# Side-chain swaps in a nanobody against a GIY-YIG domain-containing protein

Target, a GIY-YIG domain-containing protein from Verrucomicrobiota (possibly one domain of it): MQRHSWRERTDEGVRFYRASHHSSTWQLHSQLKGDEEWQEHRPINRTEWVALREVLWRKYQRGRCPWELINKIDQKLEDMADEREEGKEAP

Starting nanobody: DVQLVESGGGLVQAGGSLRLSCAASGFTISSYHMYWGRQAPGKGREWVSDITDRRGLTYYASSVKGRFTISRDNAKNTLYLQMNNLKPEDTALYYCVKNNHSGYQRIFVWGQGTQVTVSS

A model of the two together, with the target as the first chain:
């Protein structure tokens, strides 16, 4: 089981994220700093996929993550983009 | 052989714009995952933006999102980075990278870079 974590500052404070990859499936949990419980993000939304991808990309550049993990996230994000009418640029 | 040649850097005032180019030779740019990185003086390398080979989906670091745009011109075999609303924090050596991949094994080909300096 591979685990990856990061943090983000939100209007409510610092939020910790933890992603795990098992049996070709990603799970994502988060917790506001100071809370005891972790909350599962199901389904993982586009913003969360991009955040995870950024973490994995930095690991990949250092040889700590196989390309296949990034490639599968890219496929997921490309499939989500097909549901929208937009060009190549970010909004 | 594989070469990447960056250009378009320079000195610009804060709020200004620059367009960086990366001319590729020795390979077809649309067949590979390509990215822009940067390195500020005394700091580590930072990923800026990348573009997928499959459908050309683009990604941006949070620090540049909404200001920078990566694109490619397959006919010219050239990767671009349009940089708008530049800030002093964007001052860095910018370089393009070809990403070869095989599992955990990576072979990056790096250009020499083009300097971008943003004065306040």
């Amino acid at each position: 089981m591979q685990r990856h974590s990061w943090r983000e500052r939100t209007d409510e404070g610092v939020r910790f994220y933890r992603a795990s990859h098992h049996s070709s499936t990603w799970q994502l949990h988060s917790q506001l700093k100071g809370d005891e419980e972790w909350q599962e993000h199901r389904p993982i939304n586009r913003t969360e996929w991009v955040a995870l991808r950024e973490v994995l990309w930095r690991k990949y550049q250092r040889g700590r993550c196989p390309w296949e993990l990034i490639n599968k996230i890219d496929q997921k994000l490309e499939d989500m983009a097909d549901e929208r009418e937009e060009g190549k640029e970010a909004p | 052989d594989v070469q990447l040649v960056e250009s378009g850097g320079g000195l610009v005032q804060a709020g200004g714009s620059l367009r960086l180019s990366c001319a590729a030779s020795g390979f077809t740019i649309s067949s590979y995952h390509m990215y822009w990185g940067r390195q500020a003086p005394g700091k580590g390398r930072e990923w800026v933006s990348d573009i997928t080979d499959r459908r050309g989906l683009t990604y941006y670091a949070s620090s540049v999102k909404g200001r920078f745009t990566i694109s490619r011109d397959n006919a010219k075999n050239t990767l671009y980075l349009q940089m708008n609303n530049l800030k002093p924090e964007d001052t860095a050596l910018y370089y393009c990278v070809k990403n070869n991949h095989s599992g955990y094994q990576r072979i990056f080909v790096w250009g020499q870079g083009t300097q971008v300096t943003v004065s306040s």

The site is mostly helical. The target presents aromatic W57, Y60 and W67, basic R53, acidic D74, E78 and D82, and a loop around G63 to P66. Below, residues belong to the nanobody unless marked as the target's, and numbering is sequential along each chain, without an antibody scheme.

All structures and changes in binding here are computed, not measured. Each design is built on the current lead, initially the starting nanobody, and compared with it.

## T52K/H101V

Problem: What does T52K/H101V, spanning CDR2 and CDR3, do?

Solution: It is predicted to weaken binding. T52 hydrogen-bonds to target E78 and H101 to target W67, whereas the variant cannot be placed reliably. Either loss could matter, and neither swap is kept.

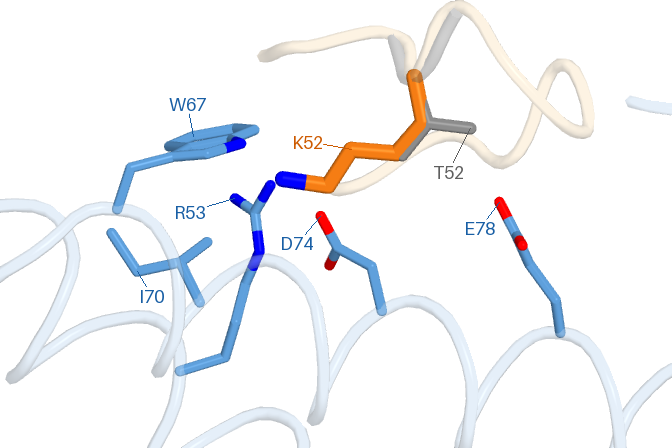
T52K overlaid on the earlier pose, with the old side chain gray, the new one orange, and target residues including D74 and E78 blue. Here and below, any dashes link polar atoms that lie close in one sampled model; a bond that most other predictions lack is treated as absent in the text.

## L57N/Y59K

Problem: How does L57N/Y59K in CDR2 fare?

Solution: It comes out behind in the prediction. Both original residues rest against target L77, and Y59 hydrogen-bonds to target D74. The new contacts are uncertain, but polar replacements plausibly cover that leucine poorly.

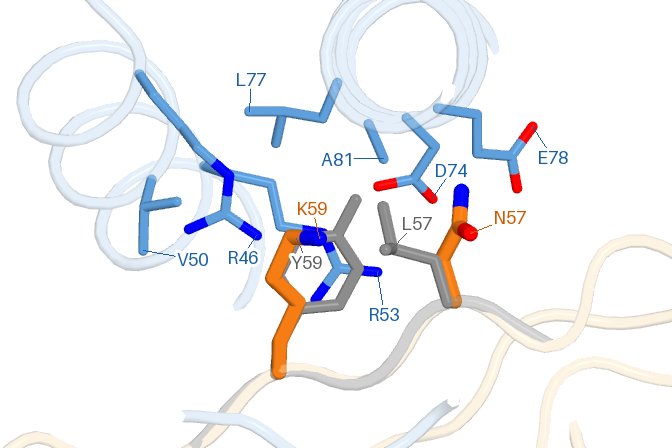
L57N/Y59K overlaid on the earlier pose, near target R53, D74, L77 and E78.

## H33G/R106D

Problem: What follows from H33G in CDR1 with R106D in CDR3?

Solution: The pair is computed to be unfavorable. H33 lies against target W57 and W67 and hydrogen-bonds to target R53, while R106 meets target Y60, Q61 and G63. Without a dependable pose, ring removal and charge reversal both remain possible causes.

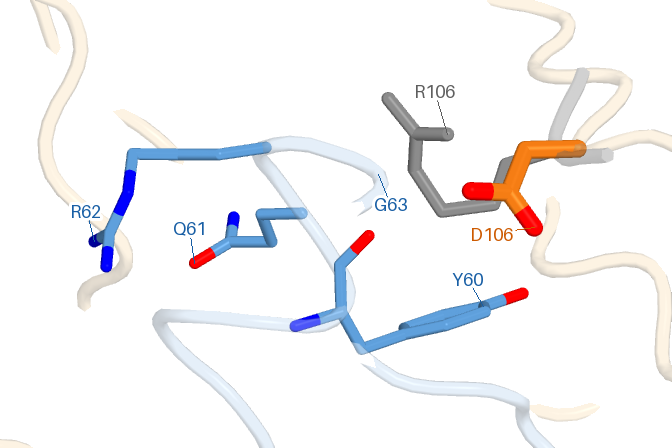
R106D beside target Y60, Q61 and G63.

## G103S

Problem: What is the effect of G103S in CDR3?

Solution: Predicted binding is essentially unchanged, and G103 stays. Glycine makes a backbone-to-backbone hydrogen bond with target W67, which serine only grazes. The contacts do not explain why this costs so little.

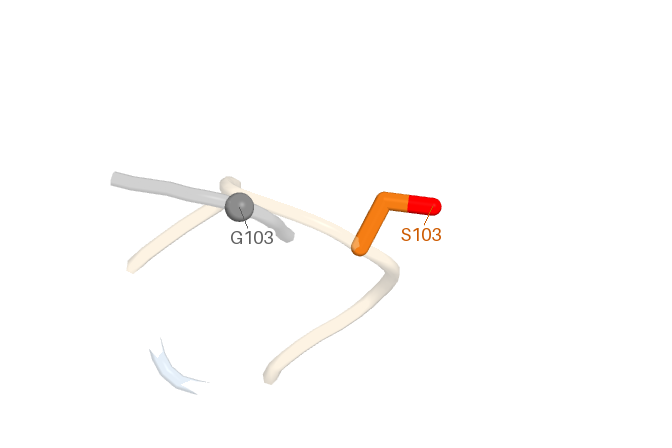
G103S, with no target residue close enough to draw.

## R55G/G103A

Problem: Where does R55G/G103A, in CDR2 and CDR3, land?

Solution: This design is predicted to impair binding. It has no trustworthy pose, but glycine cannot reproduce R55's salt bridge to target D82. Since serine is tolerated at 103, that loss is a reasonable suspect, though alanine is untested alone.

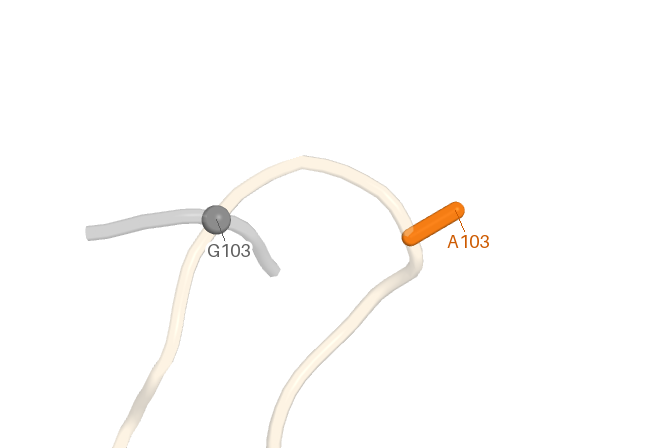
G103A overlaid on the earlier pose, with no target residue within drawing range.

## Y59E

Problem: What happens when Y59E puts an acid in CDR2?

Solution: The swap is predicted to weaken binding. Y59 contacts target R53, D74 and L77, while glutamate's placement is unresolved. Both charged replacements tried here appear in designs that fall behind, suggesting that the ring and its hydrogen-bonding hydroxyl matter.

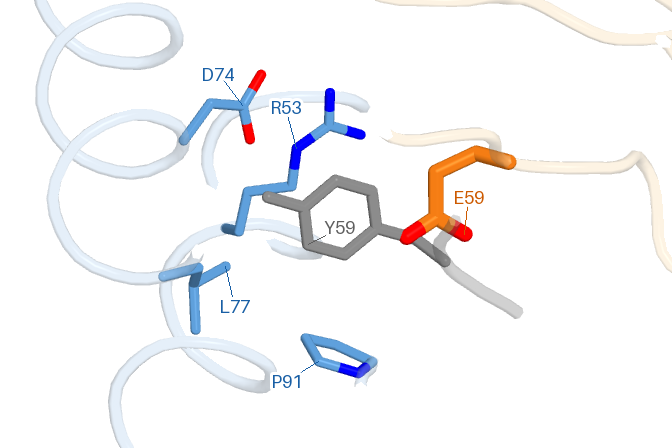
Y59E with target R53, D74 and L77.

## N100D

Problem: How does N100D in CDR3 compare?

Solution: It comes out ahead in the prediction and becomes the current lead. N100 only brushes target Y60, and D100 has no consistent partner, so direct contacts do not explain the gain.

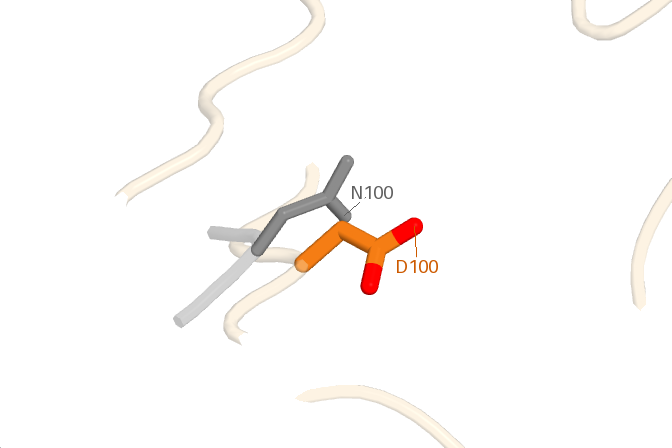
N100D, with no target residue near enough to show.

## R106F

Problem: What does an aromatic ring do in R106F?

Solution: It is computed to be strongly unfavorable. In the current lead, R106 touches target Y60 and G63 and hydrogen-bonds to the backbone of target Q61. Phenylalanine yields no reliable pose; its rigid bulk may fit poorly here.

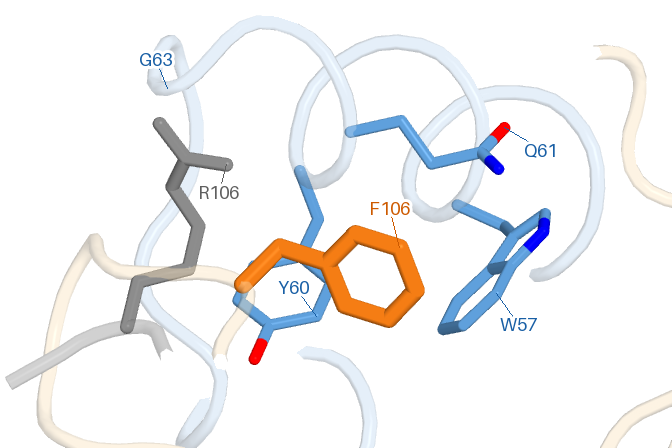
R106F among target W57, Y60, Q61 and G63.

## N99D/R106G

Problem: What comes of N99D/R106G in CDR3?

Solution: The design comes out about level in the prediction and is not kept. D99 preserves N99's hydrogen bond and packing with target Y60, which G106 hardly reaches. Arginine thus seems dispensable, at least alongside D99.

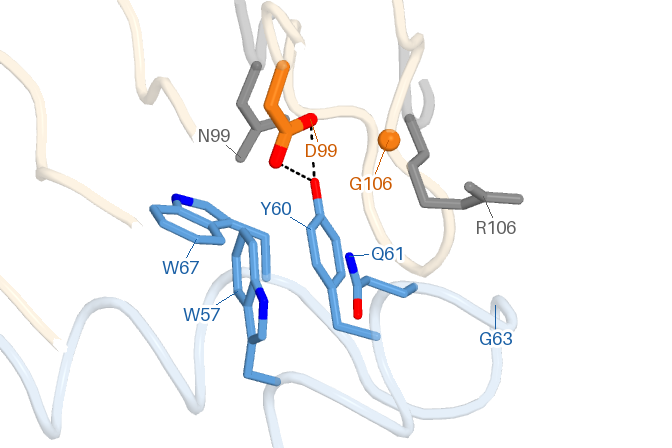
N99D/R106G near target W57, Y60 and Q61.

## H33N/R106G

Problem: How does R106G fare when paired with H33N?

Solution: Together they are predicted to weaken binding greatly. H33's contacts with target R53, W57 and W67 and R106's around target Y60 give way to an uncertain pose. The contrast with N99D/R106G points toward H33N without isolating it.

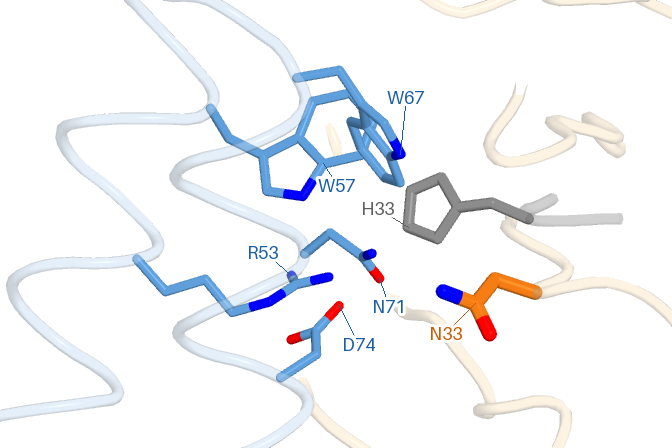
H33N with target R53, W57 and W67.

## N99G/R106D

Problem: What is the result of N99G/R106D?

Solution: It falls far behind in the prediction. Both original side chains engage target Y60, and the variant finds no convincing arrangement. Disturbing two contacts with one tyrosine may be the cause.

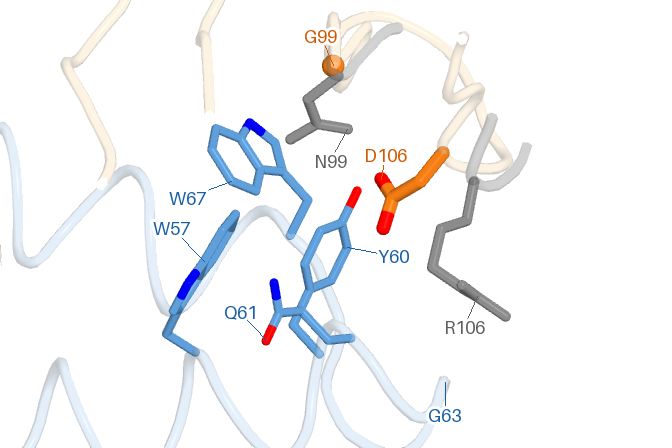
N99G/R106D overlaid on the earlier pose, near target Y60, Q61 and G63.

## D50E

Problem: What does one extra methylene do in the CDR2 swap D50E?

Solution: It is predicted to impair binding severely. D50 forms a salt bridge with target R53 and sits against target W57; E50 cannot be located with confidence. Charge is conserved, so the longer reach probably misfits.

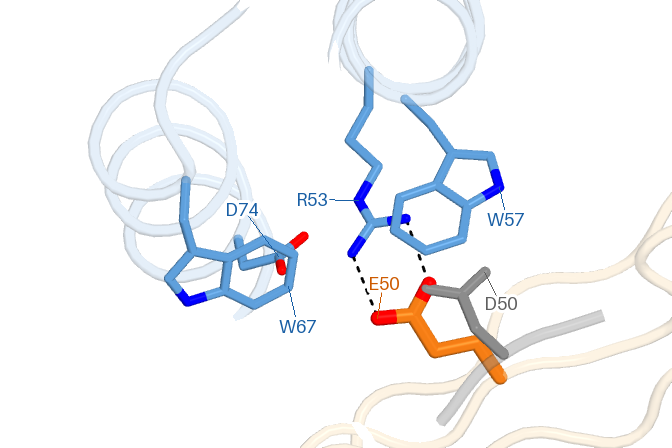
D50E beside target R53 and W57.

## H33N

Problem: What does H33N do alone?

Solution: It is computed to be unfavorable. The new pose is uncertain, but a small amide probably cannot replace histidine's ring against target W57 and W67. The penalty is smaller than for H33N/R106G, suggesting that R106G carries a cost in that pairing.

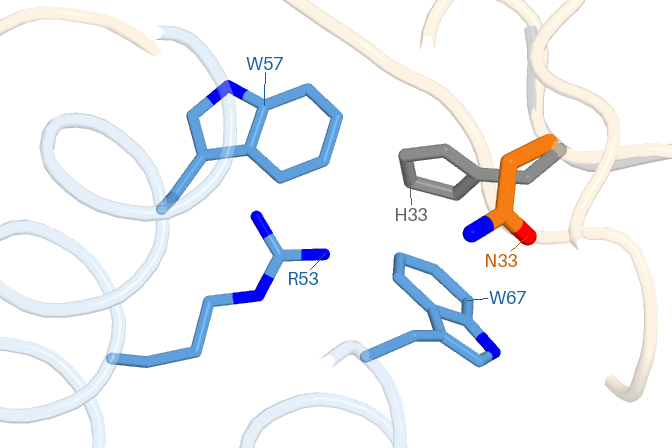
H33N overlaid on the earlier pose, with target R53, W57 and W67.

## R106P/I107D

Problem: How do the adjacent CDR3 swaps R106P/I107D fare?

Solution: They are predicted to strengthen binding greatly, and join N100D in the current lead. P106 nestles against target Y60 and Q61 without arginine's hydrogen bond. Position 107 has no lasting target contact before or after, while F108 gains one with target W57. Proline may shape the loop usefully, but neither swap can be credited alone.

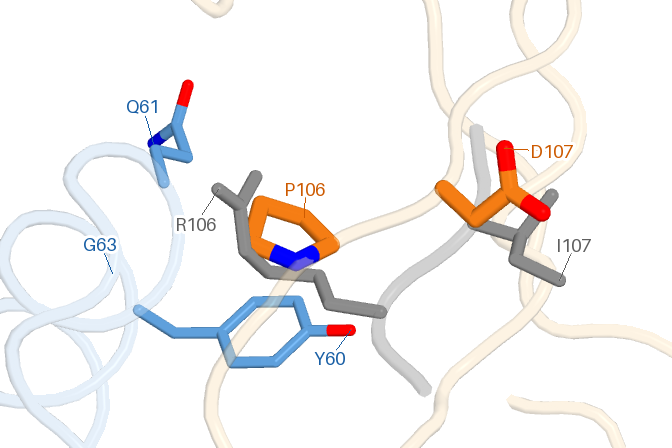
R106P/I107D near target Y60, Q61 and G63.

## H101W/G103L

Problem: What do the larger side chains of H101W/G103L bring?

Solution: The design comes out far behind in the prediction. H101 touches target W67 and G103 bonds to its backbone, whereas the variant has no credible placement. The added bulk may crowd this close approach.

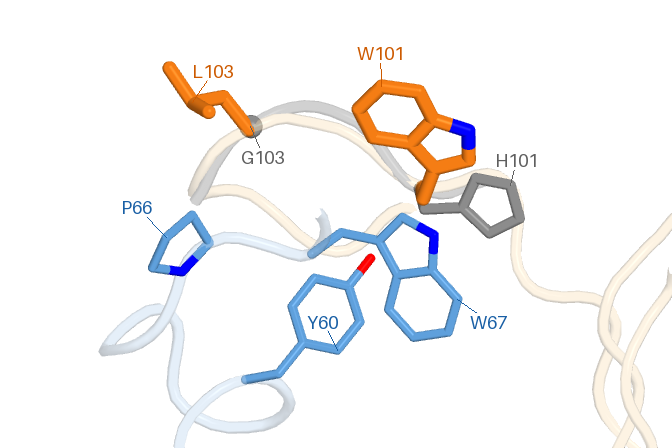
H101W/G103L with target Y60, P66 and W67.

## H33N/P106G

Problem: How does the current lead respond to H33N/P106G?

Solution: The pair is computed to be highly unfavorable. N33 keeps histidine's contact with target W67 but loses target W57, as does F108. G106 trades proline's packing for a backbone hydrogen bond to target Y60, against which N99 now also rests. These gains apparently cannot offset the lost packing.

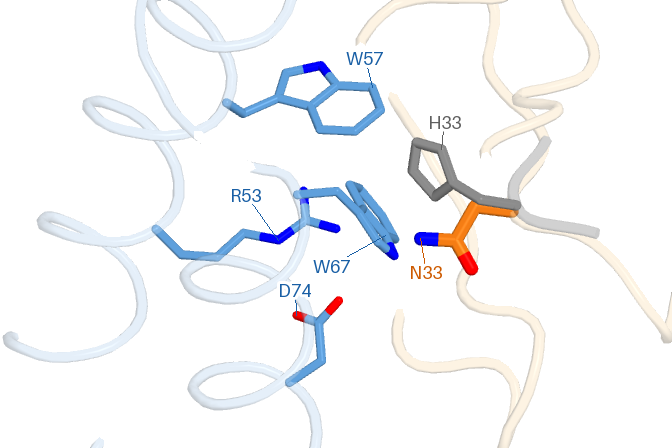
H33N among target R53, W57, W67 and D74.

## D100N/Y104V

Problem: What happens with D100N/Y104V in CDR3?

Solution: It is predicted to improve binding and becomes the current lead. Y104 spans target R64, C65 and P66, while V104 touches only that proline. Position 100 still lacks a steady partner. The S102 backbone gains a hydrogen bond to target Y60 as N99 loses its own. Because D100N undoes a previously favorable swap, Y104V seems the likelier contributor, perhaps by letting the loop resettle, but it is not isolated.

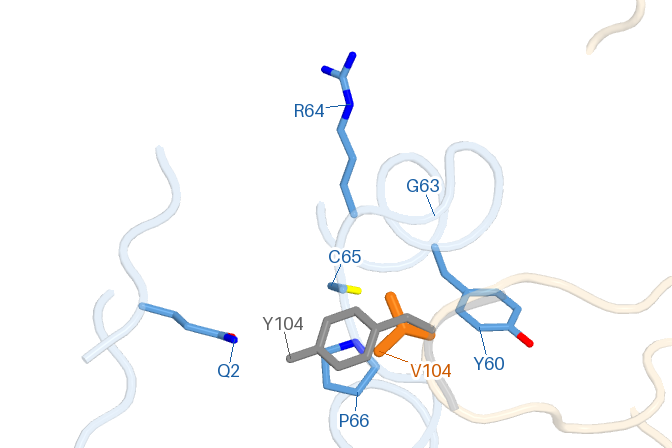
Y104V beside target Y60, R64, C65 and P66.

## Y104V/R106P/I107D

The best design overall carries Y104V/R106P/I107D: DVQLVESGGGLVQAGGSLRLSCAASGFTISSYHMYWGRQAPGKGREWVSDITDRRGLTYYASSVKGRFTISRDNAKNTLYLQMNNLKPEDTALYYCVKNNHSGVQPDFVWGQGTQVTVSS

It comes out far ahead of the start in the prediction, with moderate confidence in its modelled interface.

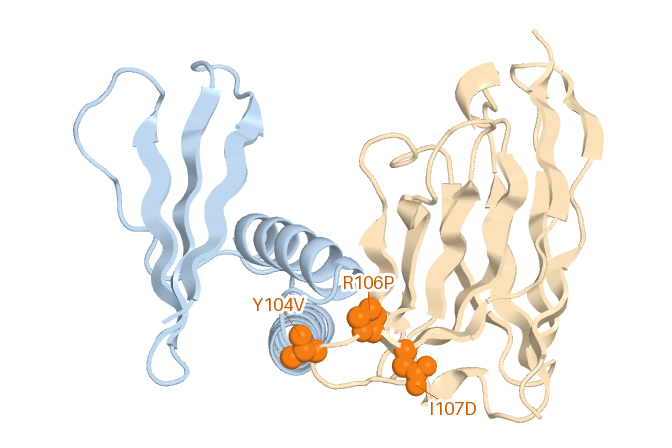
The final complex, with the target pale blue, the nanobody pale orange and the side chains of Y104V/R106P/I107D as orange spheres.

## What this target wants

The predictions favor rings against the target's aromatics: H33 on target W57 and W67, H101 on target W67, and F108 on target W57 and Y60. In CDR2, they favor short, acidic D50 opposite target R53, and tyrosine at 59 against target D74 and L77. The best design also retains hydrophobic L57, along with T52, R54 and R55 facing target E78 and D82, though none is tested alone.

In CDR3, the preferred combination has compact V104 and P106 against the target, with D107 making no steady contact and position 103 staying small. The predictions argue against lengthening D50, shrinking H33, placing a charge at 59, putting phenylalanine at 106, or enlarging 101 and 103 together.